Substitutions in a minibinder against a threonyl-tRNA synthetase editing domain

The target comes from a bacterial threonyl-tRNA synthetase editing domain-containing protein: MKLLTFYCDRFAYRTEAPSLEGVAPVALDEAVEGAVVAWFHLEAGDAERLGKVTTGAIKHLKWLARKWGTRRIVLHSFAHLAETTAPPEAALAFLERAESRLVKAGYEVHRTAFGHTHRLEMAVPGPSLAKVFKSL

Our starting design is an 84-residue minibinder: GSVSAEELQEFELQIIEEMMSRGGEDVRIRFKPSEDNIEDFEDFFDDFEEFMFFENEEDREFFEEMKKKFEDLMKIYKKEKAQQ

Here is the predicted structure of the unmutated complex.
């Protein structure tokens, strides 16, 4: 699994079009302030170890959220970080598991619309911890 | 010319914005300057290169050109820092 994580003073997202066949259209036009924003990509083979990958991602996101003094997390699927891609069902299962566990841990969780393209705006501060790569 | 840490950060984020927009989404990144450790940005750029998958030769060539420009700017920055 590949994670590209930003801390954003502001992260805005608006849906533009469905990008995955069979996905019901969703309309979002939202902005989140002071959030850890995770761009994630599940790779081939991650579906067979989803529990381990989800736990590692949650641990990483909680660590960054603490460093920035926020409880806001945005999950954004972005399947362009690696050569291989897990089936969409695995990405949805990850989203559901990660959101559920983070909410139970006291985090405010937002998700972009899975299976859609978006217009995205990010205000990223300069410190190096505002942009972090993680491979799981 | 002289190169600041903020200019290097802005250039790096422009590269990231360009590469992420090629994933089929319209991405805009605003950058706020910081005086943080410039070595972390060098490592981040190398890590970014390892993570990104290039679907075509044009994207790879664009990234290689930008990487060379970043390396040239970093050399200027390091020379100026060493003279202080």

The site centres on a target strand running from His118 to Val124, which pairs with the binder's strand through backbone hydrogen bonds. Beside it, the binder's first helix meets target Phe6, Trp39 and Lys131, while its second helix covers target Phe133. All structures and outcomes here are computed from a model, plausible but never measured. We compare each mutant with the incumbent, the best design so far.

We begin with M20R+G23F, which is predicted to destabilize the complex severely. In the first helix, binder Met20 nestles among target Leu4, Phe6, Trp39 and Phe78, while Gly23 skims target Phe78 and His80. The mutant cannot be placed reliably, so we can only infer the trouble: a charge in a greasy patch, a ring with too little room, or both.

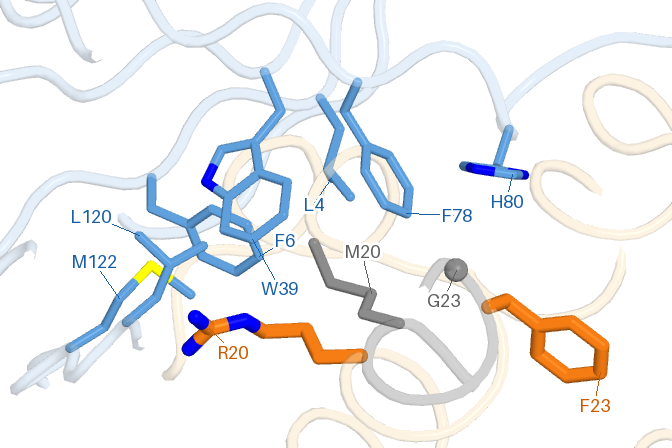
M20R+G23F on the earlier pose, with old side chains gray, new ones orange, and target residues including Phe6, Trp39 and Phe78 blue. Throughout, dashed lines are the polar contacts of just the one model drawn; some don't hold up in repeat predictions, and the text doesn't count them.

R28F+R30V brings a large predicted loss. The binder's two arginines pair their backbones with target Leu120, Met122 and Val124. Phenylalanine and valine could make the same bonds, so that pairing does not explain why the mutant has no dependable binding arrangement.

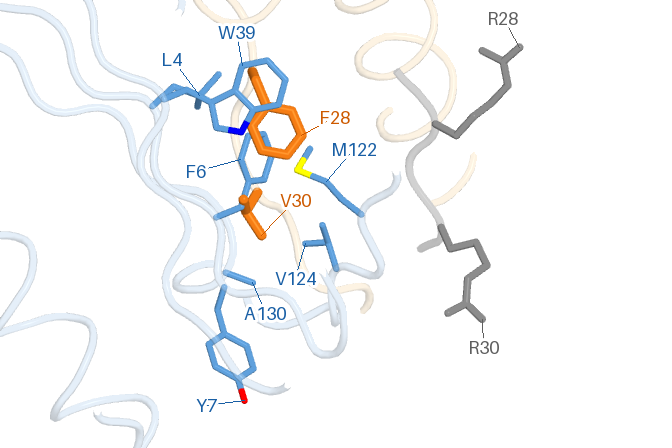
R28F+R30V on the earlier pose, with target Trp39, Met122 and Val124.

With F48L, the design is predicted to bind far worse. Binder Phe48, in the second helix, rests against target Phe133. A smaller, nonaromatic side chain may give too little support in this particular design, but the mutant's position is too uncertain to tell.

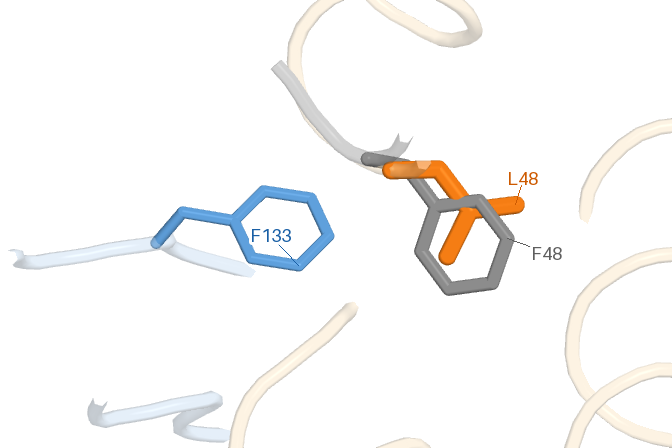
F48L on the earlier pose, beside target Phe133.

Next is R30L+S34E+E55M, a heavy predicted loss. Binder Arg30 lies against target Ala123, and the binder's loop residues Ser34 and Glu55 touch target Gly126 and, faintly, His80. No trustworthy complex emerges, and we cannot separate the three effects.

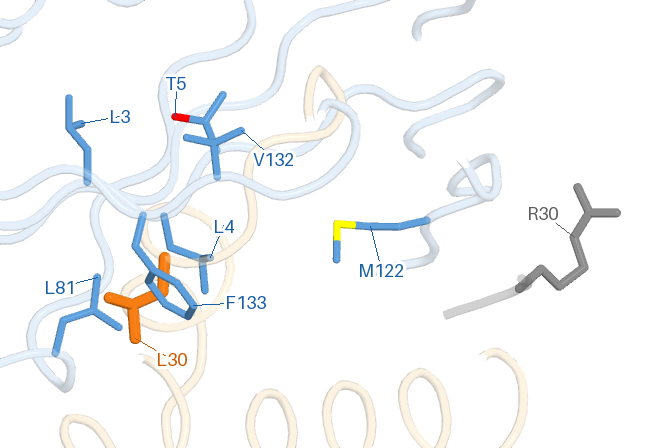
R30L on the earlier pose, with target Leu4, Met122 and Phe133.

I16M+F31L+E55Y is predicted to destabilize the complex greatly. Binder Phe31 covers target Gly126, whereas binder Ile16 and Glu55 only graze the target. A flat ring can lie close against glycine, and leucine may do this less well, though that is conjecture with three substitutions and no reliable placement.

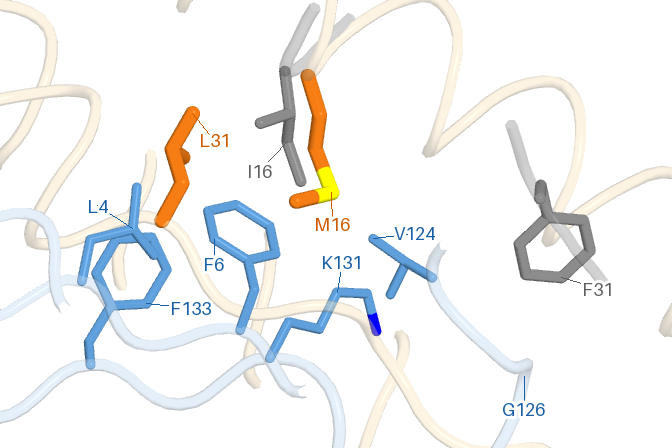
F31L and I16M on the earlier pose, with target Phe6, Gly126 and Lys131.

For S34Q+M52T, predicted binding is much worse. Both sit in binder loops, Ser34 against target Gly126 and Met52 just within reach of target His80 and Leu81. Such modest contacts do not explain why the mutant fails to settle convincingly on the target.

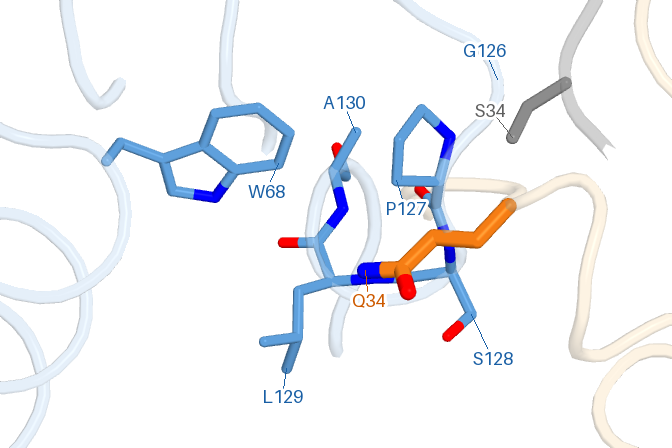
S34Q on the earlier pose, with target Gly126, Pro127 and Ser128.

K32V gives a large predicted gain. At the end of the binder's strand, Lys32 forms a salt bridge with target Asp9. Valine gives up that bridge and a backbone bond to target Gly126, keeps the bond to Val124, and fits against Ala123, Val124 and Pro125. Its branched, nonpolar side chain favors strands and probably suits this surface better. Binder Gln9 and Leu13 also gain contacts with target Gly126 and Val124, respectively, while binder Ser34 and Phe41 lose packing. This mutant becomes the incumbent.

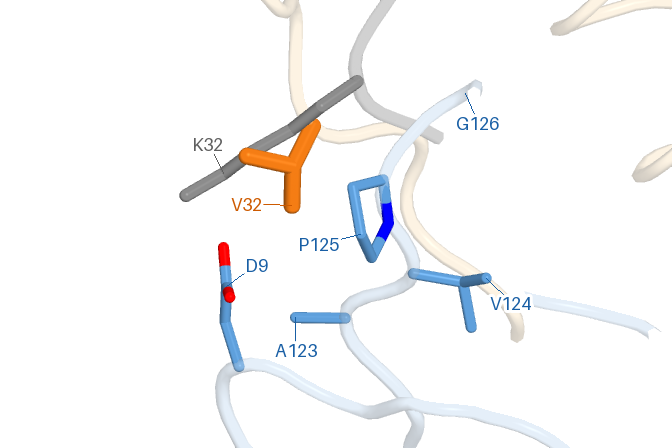
K32V with target Asp9, Ala123, Val124 and Pro125.

On that background, D26N+F53K is predicted to bind far worse. Binder Asp26, in the strand, forms a salt bridge with target Arg119 but lies near the like-charged target Glu16. Asparagine trades the bridge for a hydrogen bond to Glu16. Meanwhile binder Phe53, in a loop, leans on target Ala82 and Glu83, which lysine hardly reaches, and binder Phe51 loses some contacts too. The lost packing may be the cost, but neither substitution is isolated.

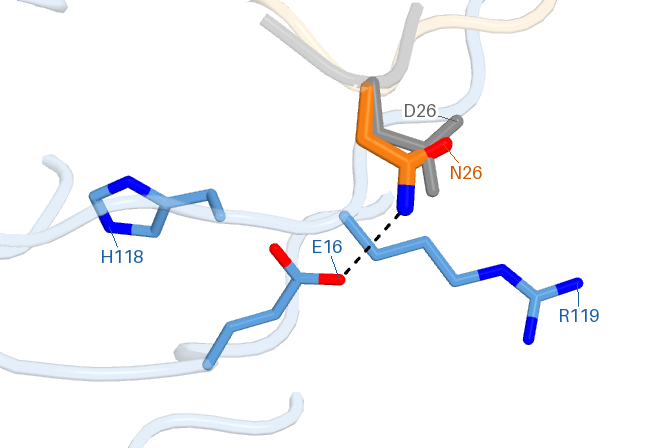
D26N with target Glu16, His118 and Arg119.

F44W+M52Q produces a steep predicted loss. Binder Phe44 spans target Lys131 and Phe133, whereas tryptophan retains only Phe133. Binder residue 52 shifts from target Leu81 to Glu83, and binder Phe51 loses its backbone hydrogen bond to target Lys2 and its contact with Leu4. Together, the substitutions may unseat the second helix.

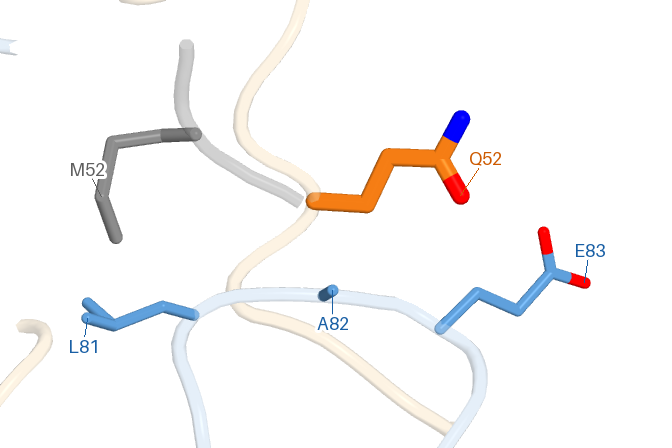
M52Q with target Leu81, Ala82 and Glu83.

Q9S is predicted to destabilize the complex sharply. Binder Gln9 reaches from the first helix to target Gly126, a contact that arrived with K32V. Serine is shorter and less comfortable in a helix. Either property might matter, although we have no dependable mutant complex to inspect.

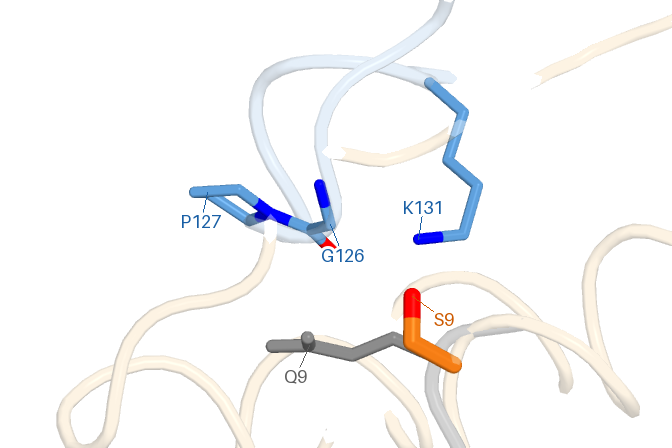
Q9S on the earlier pose, with target Gly126, Pro127 and Lys131.

Now take F31E+D40N+M74L, which is predicted to bind much worse. Of these binder residues, only Phe31 has a steady target contact in the incumbent, at Gly126. Swapping its ring for a charge is a natural suspect, but the mutant's placement is unresolved and the other substitutions could contribute.

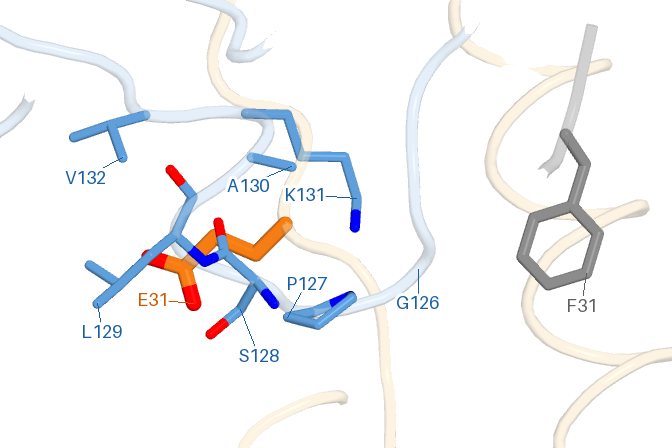
F31E on the earlier pose, with target Gly126, Pro127 and Lys131.

R30Y+I38Y+F51L comes with a predicted loss. Binder Tyr30 preserves the strand pairing, while Tyr38 loses isoleucine's contact with target Pro127. The broadest change is at binder Phe51, which touches target Lys2, Leu3, Leu4, Leu81, Phe133 and Lys134. Leucine keeps only Leu81 and Phe133, suggesting that it underfills this pocket, though its share of the loss is unknown.

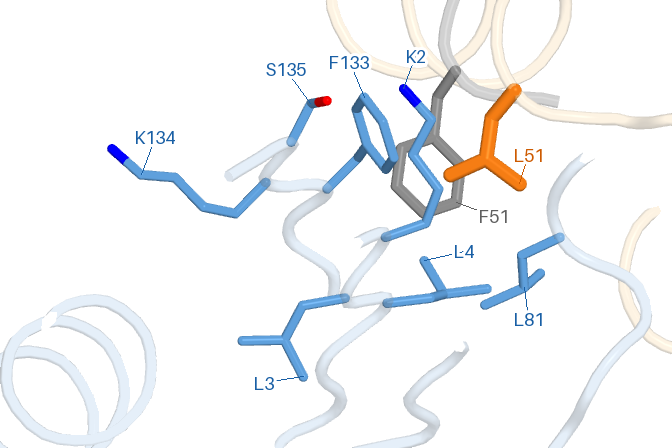
F51L with target Lys2, Leu3, Leu4, Leu81 and Phe133.

I38D+D47Q is predicted to stabilize the complex. Binder loop residue 38 lets go of target Pro127, and binder residue 47 touches target Phe133 both before and after, so the contacts offer no clear explanation. Perhaps neutral glutamine is an easier neighbor for an aromatic ring than charged aspartate. Both substitutions join K32V in the incumbent.

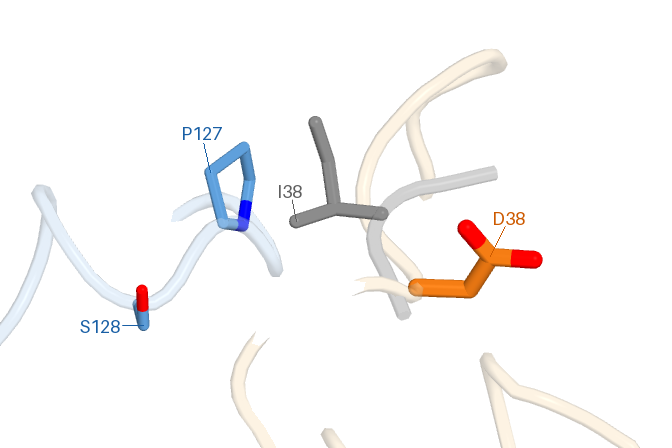
I38D with target Pro127 and Ser128.

The mutant I16M+F51Y is predicted to bind worse. Binder Met16 keeps isoleucine's contacts with target Phe6 and Lys131 and adds Leu4. Binder Tyr51 makes hydrogen bonds to the backbone of target Lys134 and Ser135, but leaves Leu3, Leu4 and Leu81 and loses the hydrogen bond to Lys2. Binder Phe53 also loses its backbone bond with target Leu81. The hydroxyl may draw the ring out of its nonpolar seat, although methionine could share responsibility.

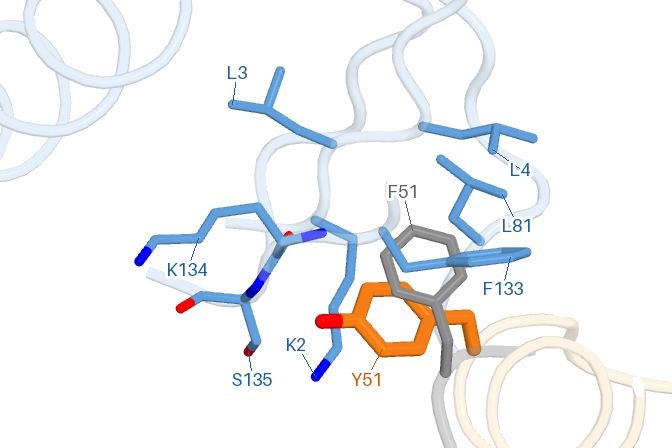
F51Y with target Leu3, Leu81, Lys134 and Ser135.

With I29L+F44Y+E55T, we see a large predicted loss. In the incumbent, binder Ile29 presses on target Met122 and Val124, binder Phe44 covers target Lys131 and Phe133, and binder Glu55 hydrogen-bonds to target His80. Altered branching, an added hydroxyl or a shorter reach could disturb these contacts, but no credible complex is available to distinguish them.

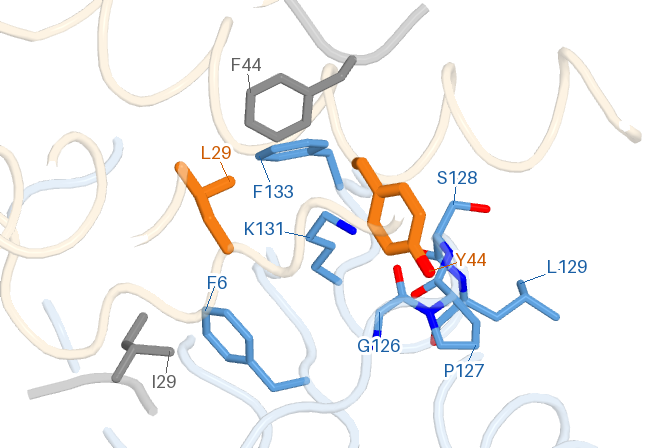
I29L and F44Y on the earlier pose, with target Phe6, Lys131 and Phe133.

D26N+F48L+M52L is predicted to bind better. Binder Asn26 again exchanges the salt bridge to target Arg119 for a hydrogen bond to Glu16, presumably easing repulsion. Binder Leu48 keeps contact with target Phe133, while Leu52 releases target Leu81. Binder Ile16, Glu25 and Val27 gain packing against target Phe133, Trp39 and Leu120, respectively, although hydrogen bonds to target His118 and binder Met20's contact with target Leu4 disappear.

All three substitutions enter the incumbent. Recall that F48L alone and D26N with F53K gave large predicted losses. The value of a substitution apparently depends on the sequence around it, and none can take sole credit here.

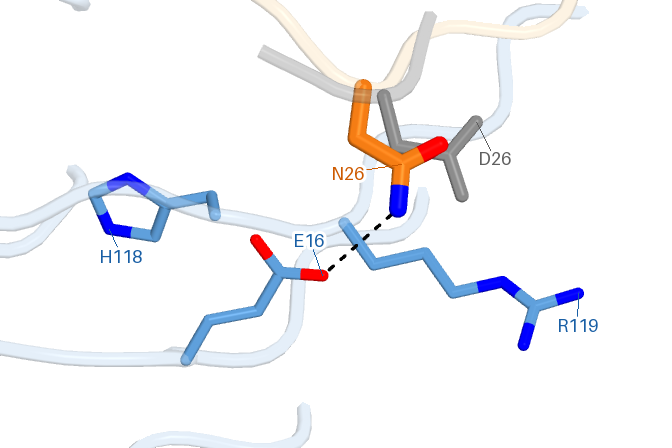
D26N beside target Glu16, His118 and Arg119.

M74L leaves predicted binding about the same. This position in the binder's third helix has no persistent target contact with either side chain, which fits a harmless exchange of similar nonpolar residues, despite some contact shifts elsewhere. The incumbent stays.

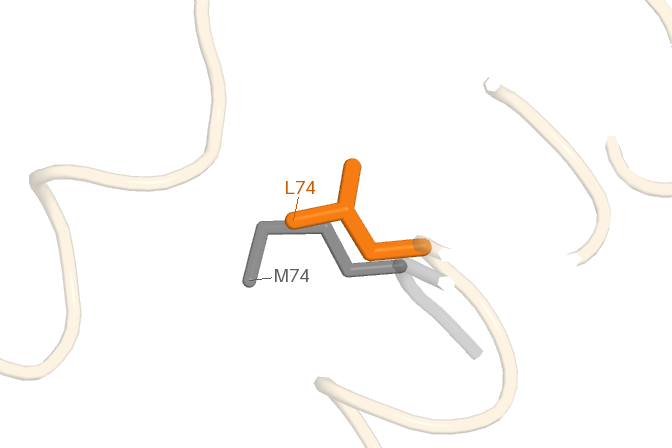
M74L, with no target residue close enough to be drawn.

For E25V, the predicted stability is essentially unchanged. Binder Glu25, in the loop before the strand, touches target Trp39 and Phe78 and hydrogen-bonds to His76. Valine touches target Trp39 and His80 instead, so the hydrogen bond seems dispensable here. The substitution is not carried forward.

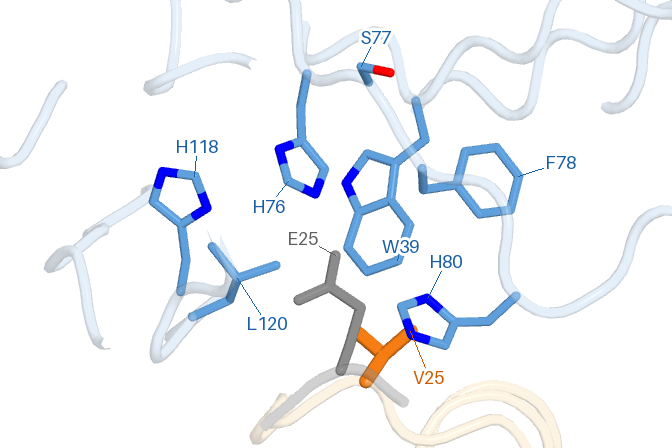
E25V with target Trp39, His76, Phe78 and His80.

The best design overall carries D26N+K32V+I38D+D47Q+F48L+M52L. Its interface is modelled with confidence, and it is predicted to bind far better than the starting design.

Here is its sequence: GSVSAEELQEFELQIIEEMMSRGGENVRIRFVPSEDNDEDFEDFFDQLEEFLFFENEEDREFFEEMKKKFEDLMKIYKKEKAQQ

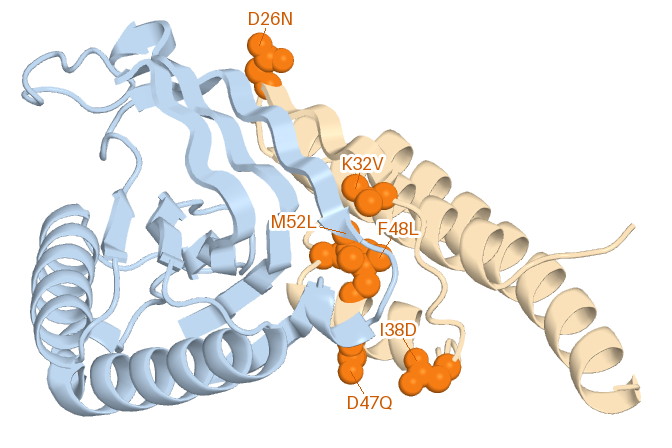
The whole final complex, with the target pale blue, the binder pale orange, and side chains that differ from the start as orange spheres.

So what does this target want? The predictions favor a binder strand, residues 26 to 32, paired with target Leu120, Met122 and Val124. The clearest preference is for valine over lysine at binder position 32, against target Ala123 to Pro125, even at the price of a salt bridge. Along that strand, the favored design has neutral, polar Asn26 facing target Glu16, branched Val27 and Ile29 on nonpolar surface, and Phe31 over target Gly126.

Beside the strand, the predictions favor largely hydrophobic coverage. Binder Leu13, Ile16 and Met20 cover the surface from target Val124 to Phe6, Trp39 and Phe78, with binder Gln9 reaching target Gly126 and binder Glu12 countering the charge of target Lys131. Uncharged binder residues Phe44, Gln47, Leu48 and Phe51 surround target Phe133, and binder Phe53 lies along target Leu81 to Glu83.

The predictions argue against shortening binder Gln9 to serine. More tentatively, because these substitutions came in groups, they disfavor charge at binder positions 20, 31 and 53, nonpolar or aromatic replacements for Arg28 and Arg30, larger aromatics at 44, and leucine or tyrosine at 51. They favor leucine at 48 only in its later company, so a substitution that fares poorly in one design may deserve another look in the next.